Biochemist: The target is a cyclic nucleotide-binding domain protein from an unclassified Synechococcus: MLPPSTLPTPVELFADQQDGDLLTYPTGGLVFRVGDPVDAIYALQRGMVELSTEGEPGKLRYSAGEIFSYEDLAGSRLVHSHDATALTPVEVVRLPKARFVELILRHPTIVLALLERQHSRLREQRLEARHYY

The starting design is a 90-residue minibinder: MSEKEITKQLLELIIKLQKFLNSQAKDEHKKDPKFKKKQAKALPTFAKMFEAVLKKVNKSKGSGFTPKAKKRLKDIIEELKEVIKILKKQ

Predicted complex (target, then binder):
Amino acid sequence: MLPPSTLPTPVELFADQQDGDLLTYPTGGLVFRVGDPVDAIYALQRGMVELSTEGEPGKLRYSAGEIFSYEDLAGSRLVHSHDATALTPVEVVRLPKARFVELILRHPTIVLALLERQHSRLREQRLEARHYY
Amino acid sequence: MSEKEITKQLLELIIKLQKFLNSQAKDEHKKDPKFKKKQAKALPTFAKMFEAVLKKVNKSKGSGFTPKAKKRLKDIIEELKEVIKILKKQ
């Protein structure tokens, strides 16, 4: 029998930080826009968020338990590359980017959540690439 | 190499792959031959980089990389290789 795991979820870790802000958005609300400075990383506590930009045919969606906007930390100009729109009523914990980097270095288990998202995305891409015959 | 350094390298790699995957959602819709060529060129490099990080993780004595995290790294590498294989058949 395994001992009970009490490891906090990524959302709980964000919420436990002094600088973590709980924010809510109604359906249709914008969490951030293309071109906004990347000041924070978001953990989705409730609801669904969609990342989109002009001309993008496939849309990126995140559900409760997931972290988003960290991909915009790549590159020298730290601006959001997508609009983030609430598809439902949304609750997020917003964490300043410097705090996010510090947190992940102390809690590598957050990396697991990011890895699970990337694995899931690649699996979807593999199934799509198979193409129906 | 310290656990923190390995974590930074892994985070950087995760960020780069996620940015690439997000850009692929846009290009994927067009079904452009350039999209497939770009994927076929980039994905092997990502697979090699994840393999290198996994090797460093396996050498690490720190407790931050659980067996589950190591399995997900292996799963990502495996999925990258499968996508590459499919792209080469097309």
């Amino acid at each position: 029998m395994l001992p009970p795991s009490t490891l906090p979820t990524p959302v709980e870790l964000f919420a436990d930080q002094q600088d973590g802000d709980l924010l809510t958005y109604p359906t249709g609300g914008l969490v951030f826009r293309v071109g906004d400075p990347v000041d924070a990383i978001y953990a989705l506590q409730r609801g669904m968020v969609e990342l989109s930009t002009e001309g993008e045919p496939g849309k990126l969606r995140y559900s409760a338990g997931e972290i988003f906007s960290y991909e915009d930390l790549a590159g020298s100009r730290l601006v959001h590359s997508h609009d983030a729109t609430a598809l439902t009523p949304v609750e997020v914990v917003r964490l300043p980017k410097a705090r996010f980097v510090e947190l992940i270095l102390r809690h590598p288990t957050i990396v697991l959540a990011l890895l699970e998202r990337q694995h899931s995305r690649l699996r979807e891409q593999r199934l799509e690439a198979r193409h129906y015959y | 190499m310290s656990e923190k350094e390995i974590t930074k390298q892994l985070l950087e790699l995760i960020i780069k792959l996620q940015k690439f995957l997000n850009s692929q959602a846009k290009d994927e819709h067009k079904k452009d031959p350039k999209f497939k060529k770009k994927q076929a060129k980039a994905l092997p490099t990502f697979a090699k980089m994840f393999e290198a990080v996994l090797k460093k993780v396996n050498k690490s004595k720190g407790s931050g990389f659980t067996p589950k995290a190591k399995k997900r790294l292996k799963d990502i590498i495996e999925e990258l290789k499968e996508v590459i294989k499919i792209l080469k058949k097309q």

How does it sit?

Structural biologist: All structures and binding effects here are computed, not measured. The binder's helix 1 lies across target Y70, E71, I104, V111 and L114. Its helix 3 follows the target helix running from L112 to R130, with salt bridges to E116 and R126.

Biochemist: Does L11E make the binder less effective?

Structural biologist: Yes, far less effective, the prediction says. Binder L11, in helix 1, rests against target I104, and with glutamate there no reliable complex emerges. Burying a charge on this greasy surface is probably too costly.

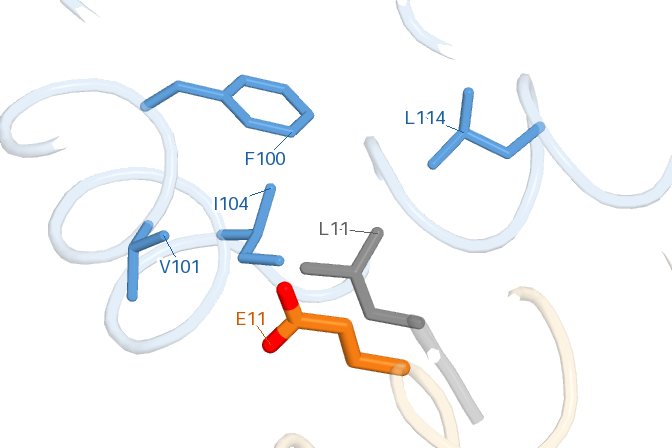
L11E beside target F100, V101, I104 and L114, with the old side chain gray, the new one orange and target residues blue. Each close-up shows one of several predicted models, with close polar atoms joined by dashes; the text counts only contacts that most of the models share.

Biochemist: Does E79H+Q90S reduce its hold on the target?

Structural biologist: No, the predicted hold is about the same, and the starting design stays. In binder helix 3, position 79 loses its salt bridge to target R126 and its packing on L122 and R123, but histidine hydrogen-bonds to target H119. Serine at the binder's tip drops a hydrogen bond to the target's A129 backbone. New contacts from helix 1 may help compensate.

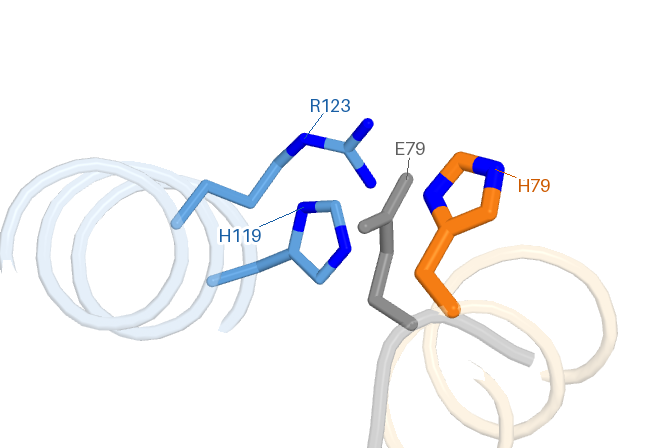
E79H near target H119 and R123, with the old binder laid onto the new pose.

Biochemist: Would L11F+Q18K be a stronger or a weaker candidate?

Structural biologist: Far stronger by prediction, and it becomes the best design so far. Where binder L11 met only target I104, phenylalanine also reaches Y70, L73, F100, V111 and L114, apparently filling a hydrophobic pocket. Further along helix 1, lysine trades the glutamine's hydrogen bond to target Y70 for one to Y62 and adds a salt bridge with E71. Both changes look favorable, but their shares cannot be separated.

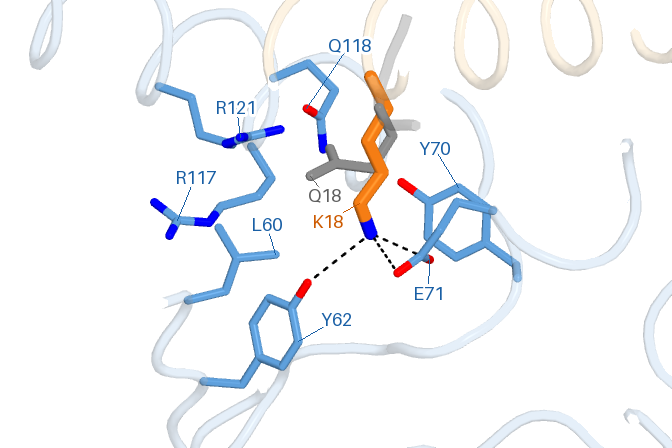
Q18K among target Y62, Y70, E71 and Q118.

Biochemist: Suppose I say that adding Q24I would impair recognition. True?

Structural biologist: Not true; modelled recognition stays about steady, and it is not kept. Either side chain in this binder loop only grazes target Q125, so its chemistry probably matters little.

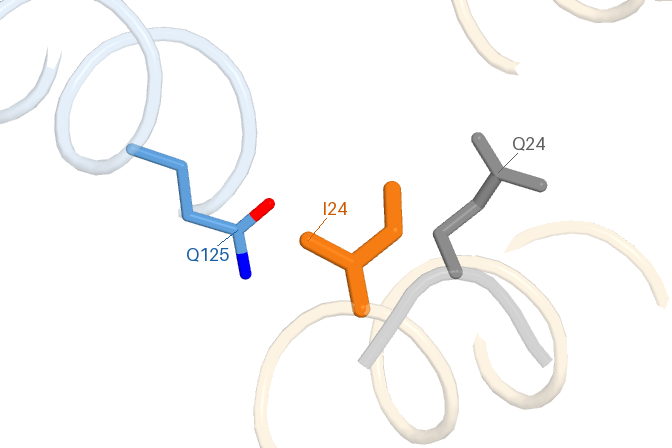
Q24I beside target Q125.

Biochemist: Would you expect N22K+F65I to help the binder engage?

Structural biologist: No, it should hinder engagement greatly, so both are dropped. Binder N22, in helix 1, hydrogen-bonds to target R121, whereas lysine turns to L60 and hydrogen-bonds to H82. In a binder loop, F65 leans on target P108, but isoleucine finds no lasting partner. Either loss could be responsible.

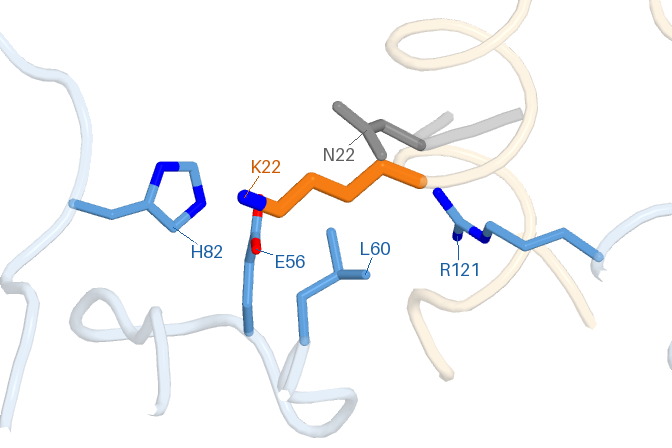
N22K with target L60, H82 and R121.

Biochemist: With Q39N, is binding tightened or loosened?

Structural biologist: Neither, as computed, so the best design so far stands. Binder Q39, in helix 2, just brushes target L122 and Q125, and the shorter asparagine brushes only Q125. There seems little to lose here.

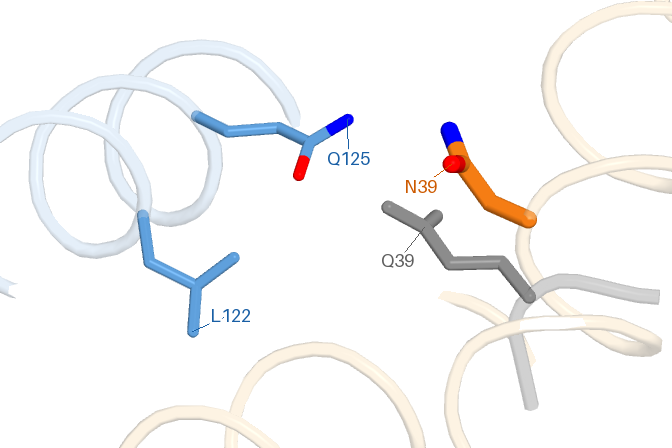
Q39N near target L122 and Q125.

Biochemist: Does Q90F leave the binder less effective?

Structural biologist: Yes, it is predicted to be much less effective and is set aside. The binder's terminal glutamine hardly reaches target Y132, yet with phenylalanine no trustworthy pose appears. The contacts do not explain so large an effect.

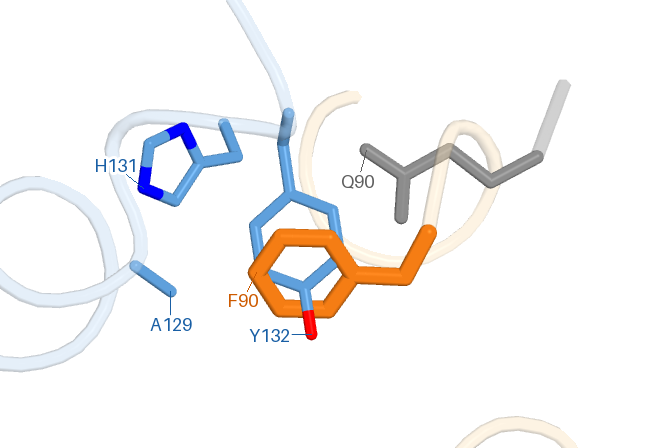
Q90F near target A129, H131 and Y132, with the variant laid onto the earlier design's pose.

Biochemist: Does V83L+Q90N weaken the hold?

Structural biologist: No, the modelled hold is essentially unchanged, and neither is retained. Leucine in binder helix 3 keeps the valine's contact with target R126 and adds Q125. The terminal asparagine settles against target Y133 instead of skimming Y132. These peripheral contacts bring no evident net gain.

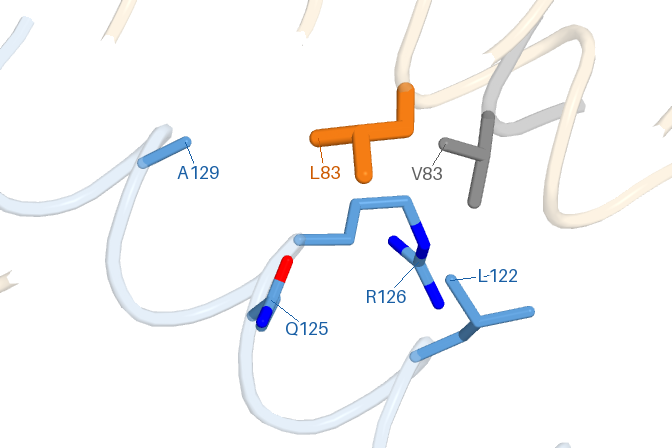
V83L among target L122, Q125, R126 and A129.

Biochemist: Is E79V a stronger or a weaker candidate?

Structural biologist: Much weaker, the prediction suggests, so it is discarded. Binder E79 lies against target H119 and pairs with R126. With valine the binder adopts a different pose, putting position 79 against target Y70. A short, nonpolar side chain can neither hydrogen-bond nor pair charges, which may explain why the original placement is lost.

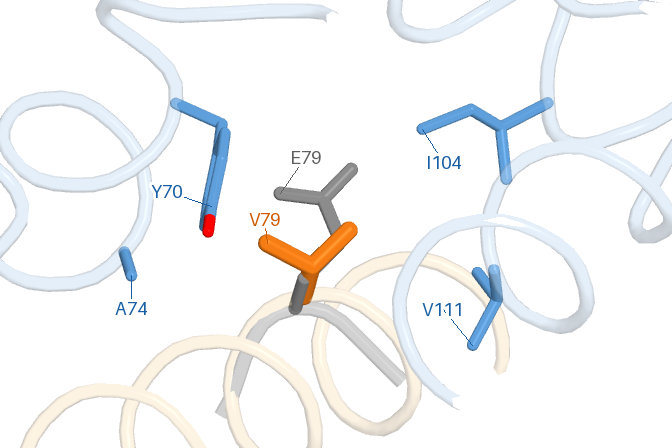
E79V with target Y70, A74, I104 and V111, the old binder laid onto the new pose.

Biochemist: K18R+T66N would impair recognition: true or not?

Structural biologist: True, predicted recognition suffers badly, and the pair is left behind. Arginine preserves binder K18's hydrogen bond to target Y62 and salt bridge with E71, but brings its charge close to target R117 and R121. Helix 1 also loses some packing. Binder loop position 66 has no stable target contact either way. Repulsion is a plausible cause, though T66N cannot be ruled out.

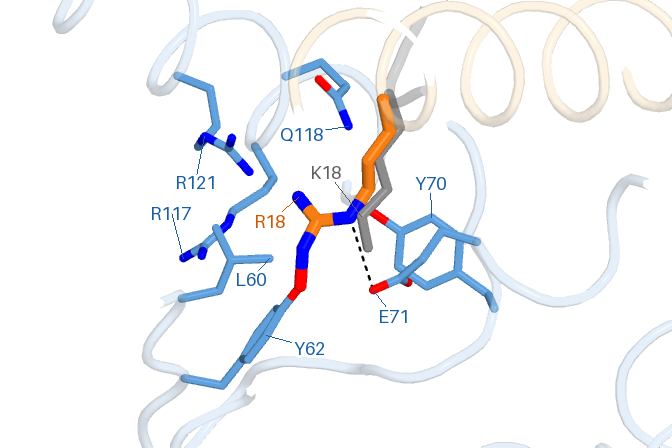
K18R among target Y62, E71, R117 and R121.

Biochemist: Should I15H help the binder engage?

Structural biologist: No, it is expected to hinder engagement severely, so isoleucine stays. Binder I15, in helix 1, nestles against target Y70, E71 and A74, and histidine yields no dependable complex. A flat, more polar ring probably fits that spot poorly.

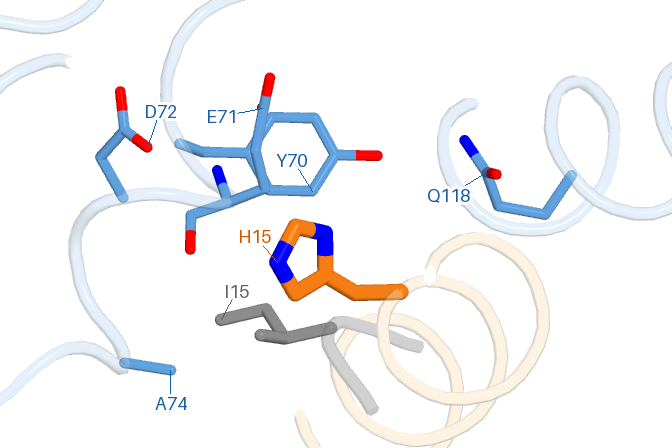
I15H near target Y70, E71 and A74, with the variant laid onto the earlier design's pose.

Biochemist: Does E79R+L80P tighten or loosen binding?

Structural biologist: It loosens predicted binding, and neither goes forward. Arginine gives up binder E79's pairing with target R126 and pairs with target E116 instead. Binder L80 only skims target L122, while proline sits against H119. Proline may distort helix 3, and the reversed charge may suit this arginine-rich stretch of target poorly, but neither is tested alone.

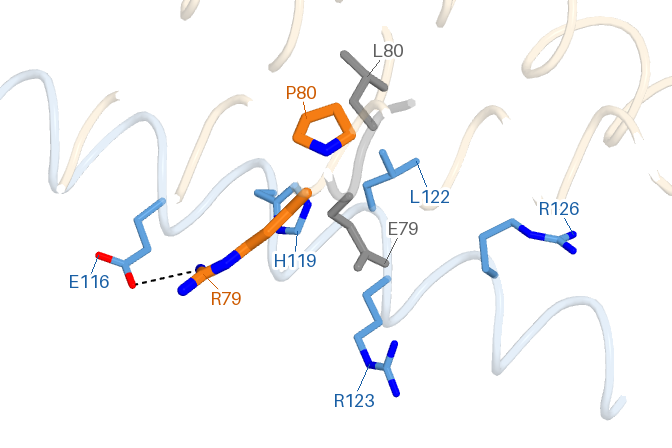
E79R+L80P with target E116, H119, L122 and R126.

Biochemist: Is the binder less effective with I14W?

Structural biologist: Yes, far less by prediction, so it is not adopted. Binder I14, in helix 1, fits against target V111, L114 and L115. Tryptophan gives no convincing pose, presumably because it is too bulky for that space.

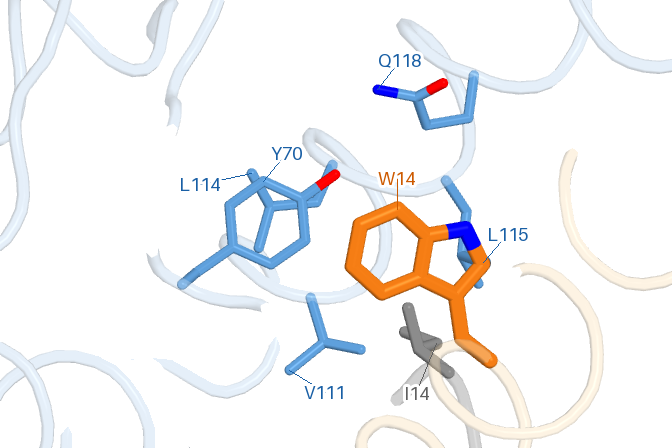
I14W among target V111, L114 and L115.

Biochemist: Does P44A reduce the hold on the target?

Structural biologist: No, the predicted hold becomes firmer, making this the best design so far. Neither residue at this position in binder helix 2 contacts the target consistently. Elsewhere, binder K19 gains a hydrogen bond to the target's E71 backbone, and binder I76 and E79 now press on target L122. Removing a proline may regularize helix 2 and help the neighboring helices seat themselves.

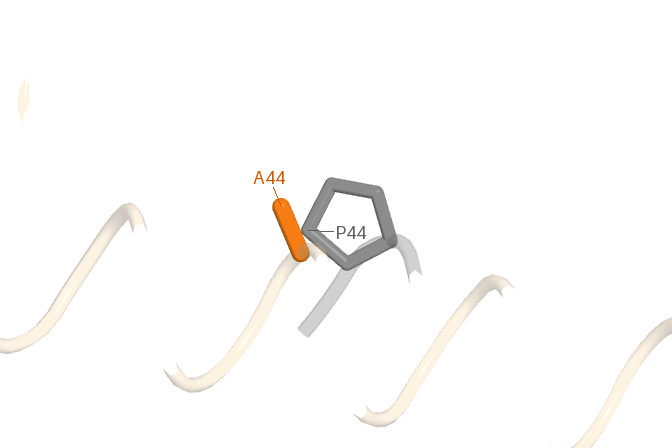
P44A, with no target residue close enough to be drawn.

Biochemist: Would E79D make a stronger or a weaker candidate?

Structural biologist: Weaker, as modelled, so glutamate stays. Aspartate keeps the hydrogen bond to target H119, but switches its salt bridge from R126 to R123 and no longer touches L122. Binder I76 loses target L122 too. With the charge unchanged, reach seems to matter; the roughly neutral histidine variant suggests that charge is not the whole requirement either.

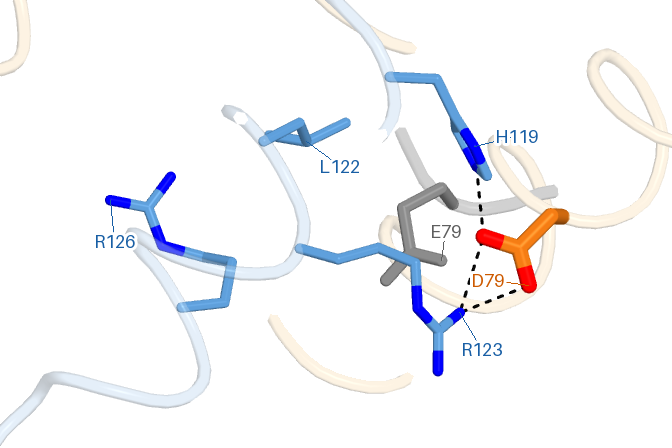
E79D among target H119, L122, R123 and R126.

Biochemist: Is it true that I15L+L73N would impair recognition?

Structural biologist: True, the predicted impairment is large, and both are rejected. Binder I15 rests on target Y70, E71 and A74, and binder L73, in helix 3, on target L115. The variant has no credible pose. Leucine changes the shape of one hydrophobic contact and asparagine makes the other polar; either or both could be to blame.

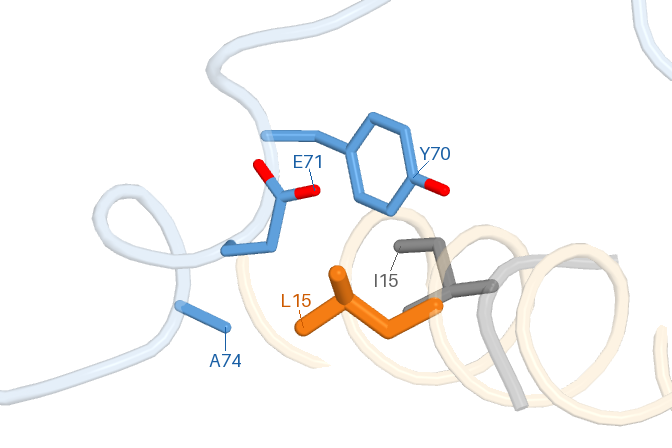
I15L near target Y70, E71 and A74.

Biochemist: Which design is best overall?

Structural biologist: The one carrying L11F+Q18K+P44A, predicted to bind far better than the start and with a confidently modelled interface: MSEKEITKQLFELIIKLKKFLNSQAKDEHKKDPKFKKKQAKALATFAKMFEAVLKKVNKSKGSGFTPKAKKRLKDIIEELKEVIKILKKQ

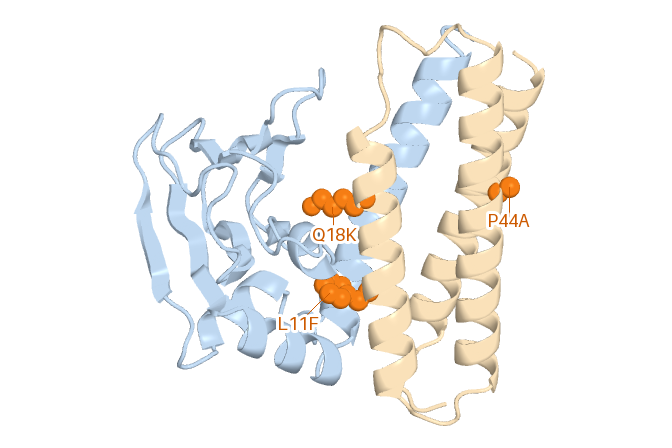
The whole final complex, with the target pale blue, the binder pale orange and side chains that differ from the start as orange spheres.

Biochemist: What does this target want from a binder?

Structural biologist: The predictions favor a hydrophobic face on helix 1: phenylalanine at binder position 11 in the pocket around target Y70, F100 and I104, with isoleucines at 14 and 15. Alongside it they favor lysine at 18, reaching target Y62 and E71, though that gain is seen only together with F11.

On binder helix 3, L73 and I76 cover target L115, and position 79 favors a polar side chain with enough reach, such as glutamate spanning target H119 and R126. Away from the interface, alanine is preferred to proline at binder position 44, while 24 and 39 tolerate the changes tried.

The predictions argue against an acidic residue at binder position 11, tryptophan at 14, histidine at 15, valine or aspartate at 79, and phenylalanine at 90. Arginine at 18 or 79, proline at 80, asparagine at 73 and replacing binder N22 or F65 also look risky, but those appear only in paired substitutions.